Student: The target is nuclear transport factor 2, with this sequence: MNPQCELIATNFAQVYYSAFQGDRSKLKDLYCEASQMTFEGKSYQGTADIMKKLQELPFKKVMHSITSFDCQPILGVDGGEAVTLVIMGQLKTDDDPPHSFVQNFLLRKAGDAYVIGNEMFRMVLHHS

The starting minibinder is: SNASKSRLGFQATSLNNAVKGFGDPDEPERIERIVAALESLISRIQNDPSLTPEEIYDEIKALYDEYPDAILPEVLQNFRDALEQAR

All structures and binding effects here are computed, and none has been measured in an experiment.

What happens when the binder takes arginine 7 to leucine together with alanine 18 to serine?

Tutor: The pair is predicted to weaken binding. In the binder's first helix, Arg7 forms a salt bridge with target Glu6, and both touches target Phe69 and hydrogen-bonds to its backbone. Binder Ala18 only grazes target Ser65. The mutant cannot be placed reliably, and this design alone cannot divide the blame. The starting sequence remains the baseline.

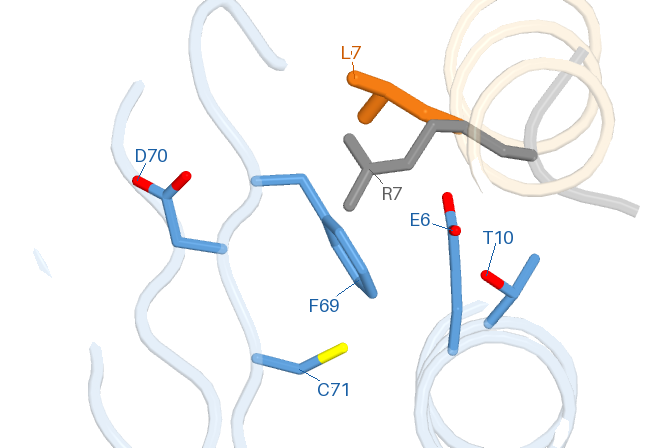
Arginine 7 to leucine near target Glu6 and Phe69, with the old side chain gray, the new one orange and target residues blue. Here and below, any dashes link polar atoms that lie close in one sampled model; only those that persist from model to model count as bonds in the text.

Student: What about serine 4 to threonine with phenylalanine 10 to leucine?

Tutor: The modelled interface improves, and both mutations enter the baseline. Both lie in the first helix, where position 4 has no lasting target contact either way. Leu10 meets the same target residues as the phenylalanine: Thr10, Ala13, Gln14, Ile66 and Phe69. Elsewhere, binder Ser6 and Asn17 gain hydrogen bonds to target Asn11 and Gln21, respectively, while binder Asn78 loses its bond to target Thr67. Leucine may fit this largely nonpolar patch more comfortably, but neither mutation can take sole credit.

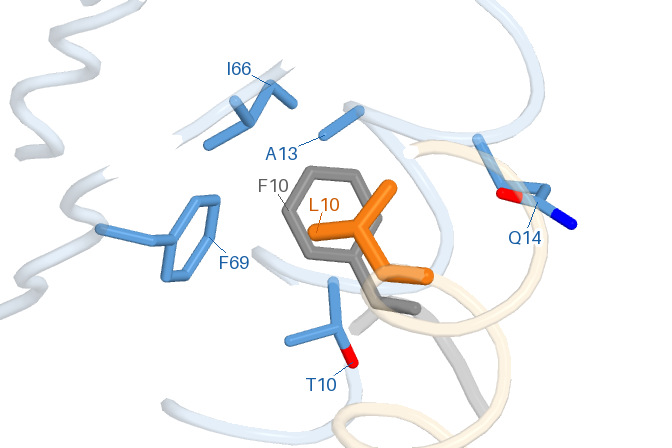
Phenylalanine 10 to leucine among target Thr10, Ala13, Gln14, Ile66 and Phe69.

Student: How does arginine 7 to leucine fare alone?

Tutor: It underperforms the baseline in silico. The salt bridge to target Glu6 and the hydrogen bond to target Phe69 disappear, the binder shifts, and Leu7 rests against target Ser68. New hydrogen bonds from binder Ser6 and Gln11 apparently fail to compensate, so Arg7 stays.

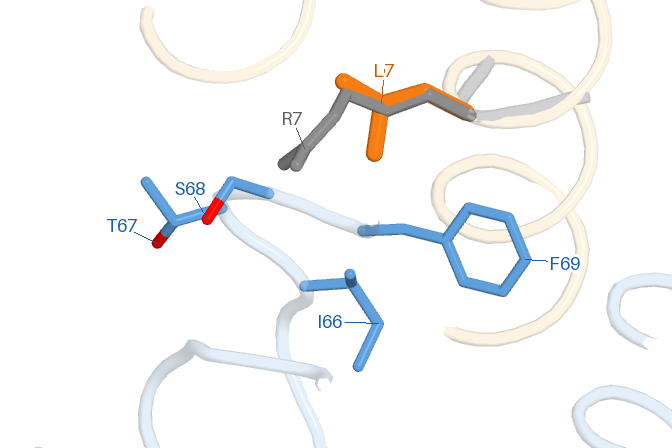
Arginine 7 to leucine near target Ser68 and Phe69, with the old binder laid onto the new pose.

Student: And arginine 7 to isoleucine?

Tutor: That is expected to hurt badly. No trustworthy bound arrangement emerges. Like leucine, isoleucine has no charge to offer target Glu6 and no side-chain donor for the backbone of target Phe69, which probably accounts for the loss.

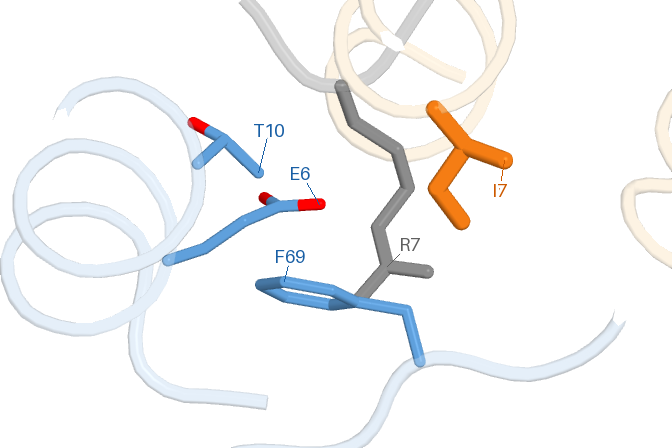
Arginine 7 to isoleucine beside target Glu6, Thr10 and Phe69.

Student: What does asparagine 78 to leucine do?

Tutor: By the model, this design is less likely to bind. Asn78, in the binder's fourth helix, only brushes target Thr67, whereas leucine settles against it. The closer contact does not explain the decline, and the baseline keeps asparagine.

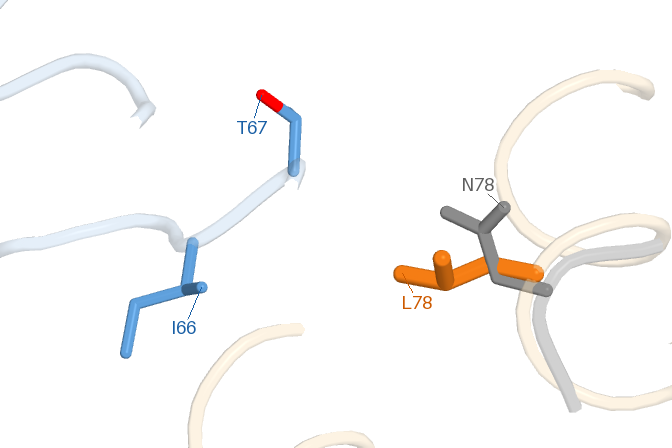
Asparagine 78 to leucine next to target Ile66 and Thr67.

Student: How about serine 14 to tyrosine?

Tutor: The modelled interface deteriorates sharply. Ser14, in the binder's first helix, sits against target Ile66 and hydrogen-bonds to its backbone. With tyrosine, the binder's placement becomes uncertain, perhaps because a long, rigid aromatic side chain cannot fit so near the target's strand.

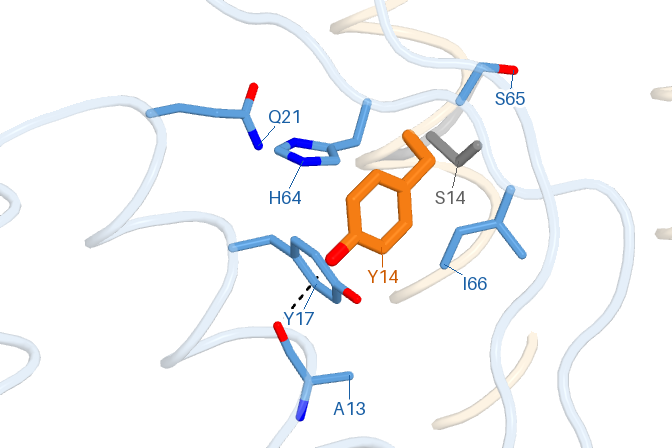
Serine 14 to tyrosine near target Tyr17, His64, Ser65 and Ile66.

Student: What comes of arginine 7 to lysine?

Tutor: It is predicted to weaken binding greatly, and no dependable complex results. Lysine keeps the positive charge but lacks arginine's broad, flat array of hydrogen-bond donors. That array may be what lets one side chain reach both Glu6 and the Phe69 backbone on the target, so charge alone seems insufficient.

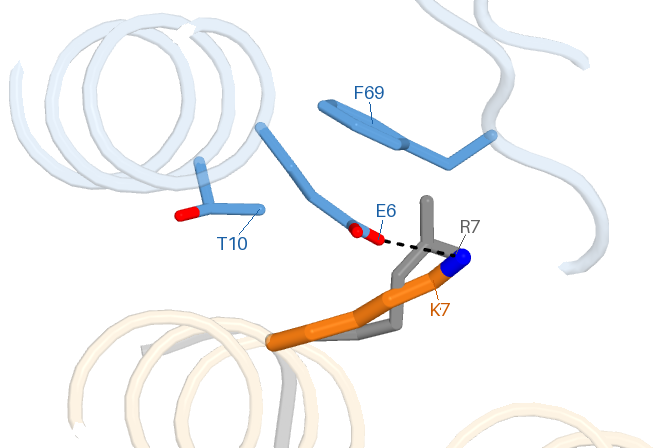
Arginine 7 to lysine with target Glu6, Thr10 and Phe69.

Student: And leucine 10 to glutamine?

Tutor: This design underperforms by a wide margin in silico. Binder Leu10 nestles into the patch around target Ala13, Ile66 and Phe69, while the glutamine version finds no convincing position. Burying a polar amide there would likely cost it its bonds to water without supplying good replacements.

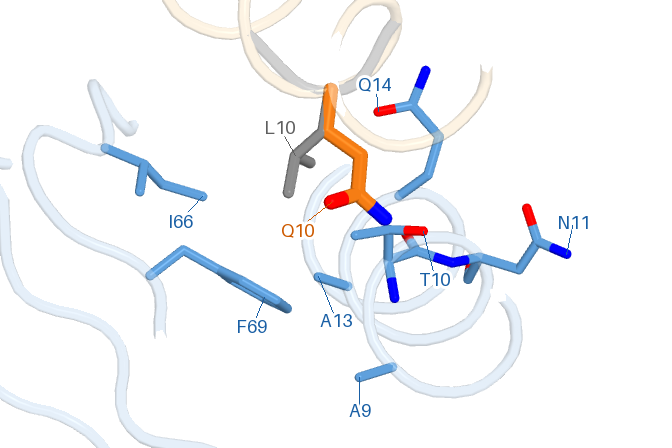
Leucine 10 to glutamine, laid onto the earlier design's pose, near target Ala13, Ile66 and Phe69.

Student: What about glycine 9 to leucine?

Tutor: That is predicted to strengthen binding, and it joins the baseline. Gly9, in the binder's first helix, hardly reaches target Gln14, but leucine lies against it. Even a polar residue like glutamine has a carbon stretch that a nonpolar neighbour can cover. Leucine also favors a helix more than glycine does, which may contribute.

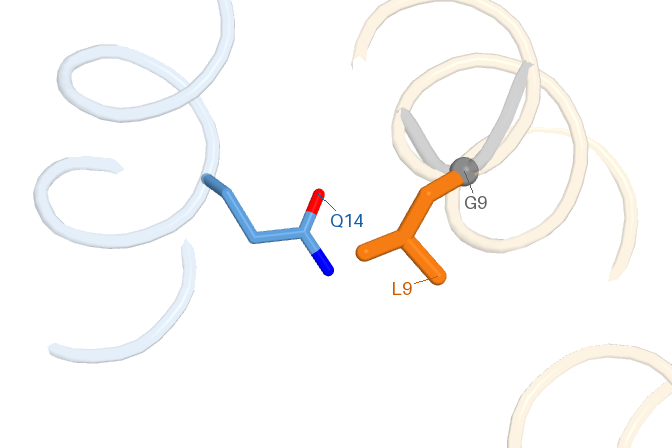
Glycine 9 to leucine beside target Gln14.

Student: How does leucine 10 to alanine turn out?

Tutor: The model makes it far less likely to bind and cannot settle on a placement. In the baseline, Leu10 touches target Ala13, Ile66 and Phe69. Alanine is also nonpolar, but its methyl group is probably too short to fill that space.

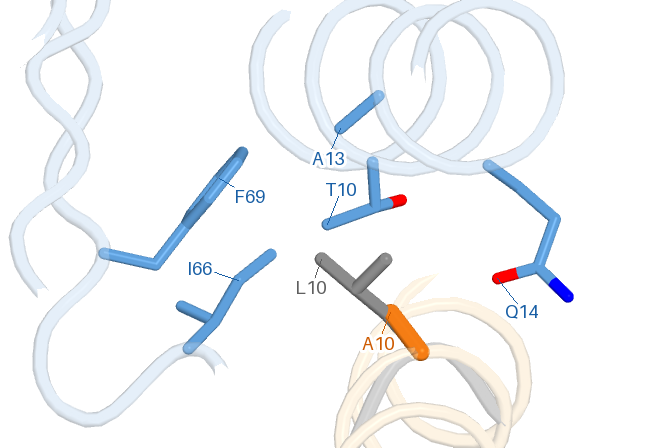
Leucine 10 to alanine, laid onto the earlier design's pose, among target Ala13, Ile66 and Phe69.

Student: What happens with serine 6 to leucine?

Tutor: It is expected to hurt severely. Ser6, in the binder's first helix, hydrogen-bonds to target Thr10 and Asn11. Leucine removes the hydroxyl and adds bulk, and either change could explain why the binder no longer docks reliably.

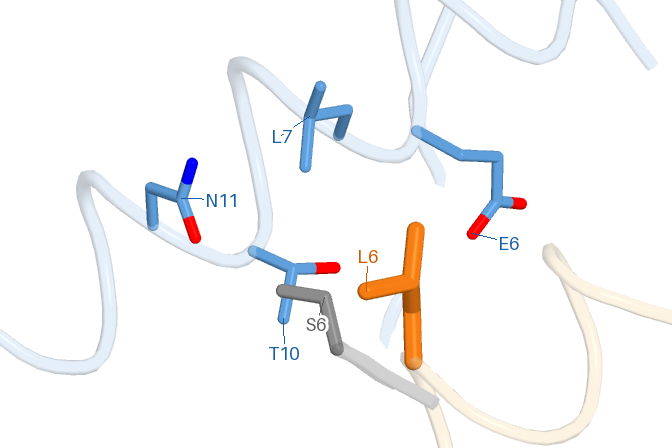
Serine 6 to leucine near target Glu6, Leu7, Thr10 and Asn11.

Student: And serine 6 to alanine?

Tutor: The modelled interface deteriorates, though less than with leucine. Ala6 loses the hydrogen bonds and only skims target Leu7, Thr10 and Asn11, although binder Arg7 regains packing with target Phe69. Since alanine adds no bulk, the hydroxyl itself appears useful, and leucine's size probably carries an extra penalty. Ser6 stays.

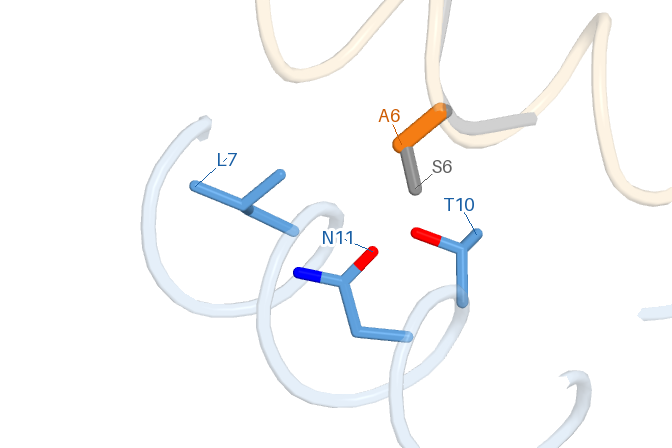
Serine 6 to alanine facing target Leu7, Thr10 and Asn11.

Student: What does serine 14 to leucine do?

Tutor: It outperforms the baseline in silico and is carried forward. Leu14 gives up serine's hydrogen bond to the target's Ile66 backbone, but still touches that residue and also reaches target His64. The binder shifts, and its Gln11 now bonds to the Ile66 backbone, while its Ser6 and Asn17 lose bonds to target Asn11 and His64, respectively. The site seems to accept moderate nonpolar bulk, though not tyrosine's ring.

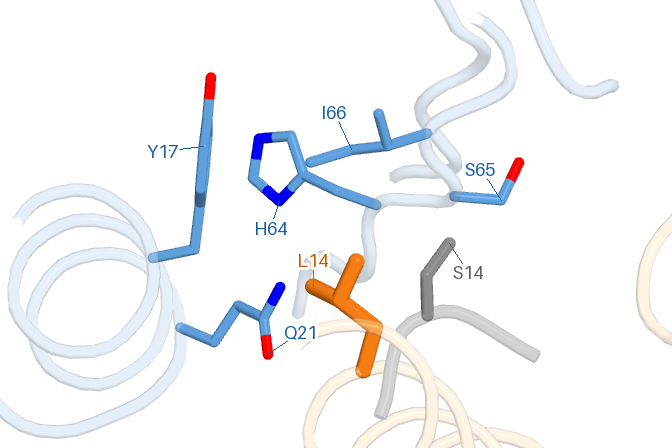
Serine 14 to leucine near target Tyr17, Gln21, His64 and Ile66.

Student: How about leucine 10 to tryptophan?

Tutor: Predicted binding weakens drastically. Binder Leu10 fits among target Ala13, Gln14, Ile66 and Phe69, whereas tryptophan leaves the complex poorly defined. Phenylalanine is tolerated here in the starting design, so the likely trouble is the size of the fused rings.

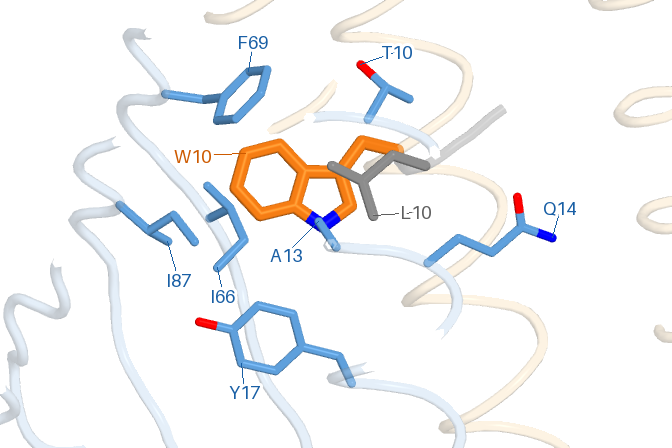
Leucine 10 to tryptophan among target Ala13, Gln14, Ile66 and Phe69.

Student: What comes of tyrosine 64 to methionine in the binder?

Tutor: It is expected to help, and the baseline adopts it. Neither side chain at this third-helix position keeps a steady hold on the target. Elsewhere, binder Asn17 gains a hydrogen bond to target Ser18, and binder Glu74 and Val75 meet target Pro98 and Met63. Binder Leu10, Leu14 and Asn78 lose contact with target Ile66, His64 and Thr67, respectively. The helices may settle differently, but no direct contact explains the gain.

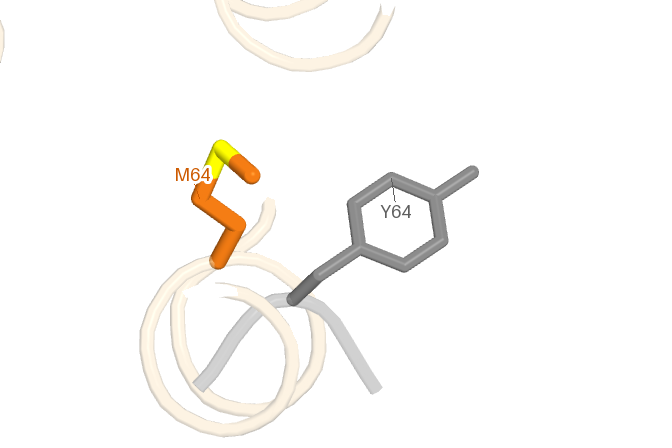
Tyrosine 64 to methionine, with no target residue close enough to be drawn.

Student: And alanine 82 to serine?

Tutor: Binding becomes less likely, by the model. Ala82, in the binder's fourth helix, leans on target Thr67, and serine trades that contact for a hydrogen bond to the target's Ile66 backbone. The bond may not repay the cost of drawing a hydroxyl out of water. Alanine stays.

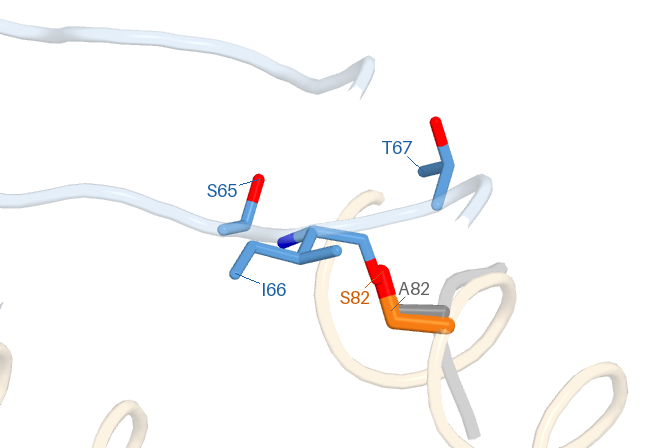
Alanine 82 to serine beside target Ser65, Ile66 and Thr67.

Student: What about phenylalanine 22 to tyrosine?

Tutor: Predicted binding is essentially unchanged, so the baseline keeps Phe22 in its first helix. Either ring lies against target Lys61, Val62, Met63, Lys92 and Asp94. Tyrosine adds hydrogen bonds to the target backbone at Lys61 and Asp94, but these may merely replace bonds to water.

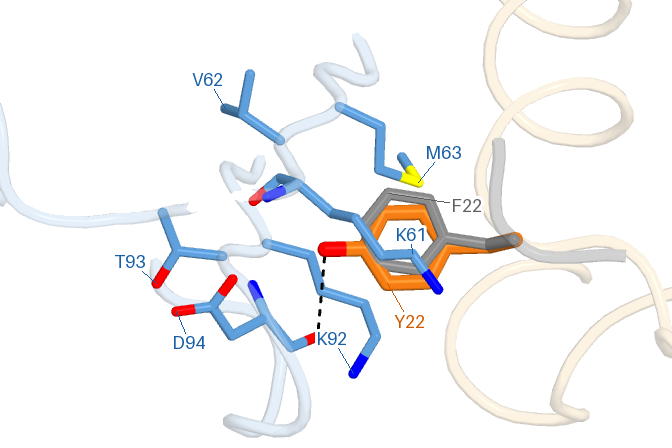
Phenylalanine 22 to tyrosine among target Lys61, Val62, Met63, Lys92 and Asp94.

Student: Which design is best overall?

Tutor: It combines serine 4 to threonine, glycine 9 to leucine, phenylalanine 10 to leucine, serine 14 to leucine and tyrosine 64 to methionine. It far outperforms the start in silico, and its interface is modelled with confidence.

Its sequence is: SNATKSRLLLQATLLNNAVKGFGDPDEPERIERIVAALESLISRIQNDPSLTPEEIYDEIKALMDEYPDAILPEVLQNFRDALEQAR

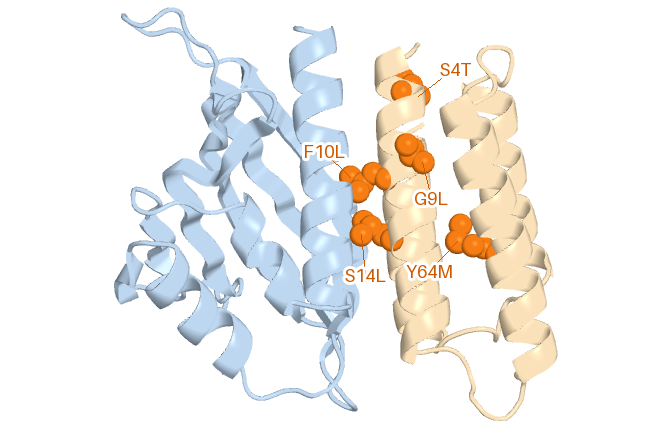
The whole final complex, with the target pale blue, the binder pale orange and side chains that differ from the start as orange spheres.

Student: So what does this target want from a binder?

Tutor: The predictions favor a first helix that pairs polar anchors with medium-sized nonpolar side chains. Binder Arg7 links target Glu6 to the Phe69 backbone, and the small hydroxyl of binder Ser6 bonds to target Thr10. Leucines at binder positions 9, 10 and 14 together cover target Ala13, Gln14, Ile66 and Phe69. Binder Gln11, Thr13 and Asn17 add hydrogen bonds, and an aromatic ring at position 22 lies against the target around Met63 and Lys92. From the fourth helix, binder Val75, Phe79 and Ala82 supply nonpolar contact along target Met63, Ser65 and Thr67. Methionine at binder position 64 seems to help indirectly.

The predictions disfavor replacing binder Arg7, even with lysine, or removing the hydroxyl of Ser6. They also argue against a tiny, polar or very large side chain at binder position 10, tyrosine at 14, leucine at 78 and serine at 82. An added contact or hydrogen bond does not by itself improve predicted binding.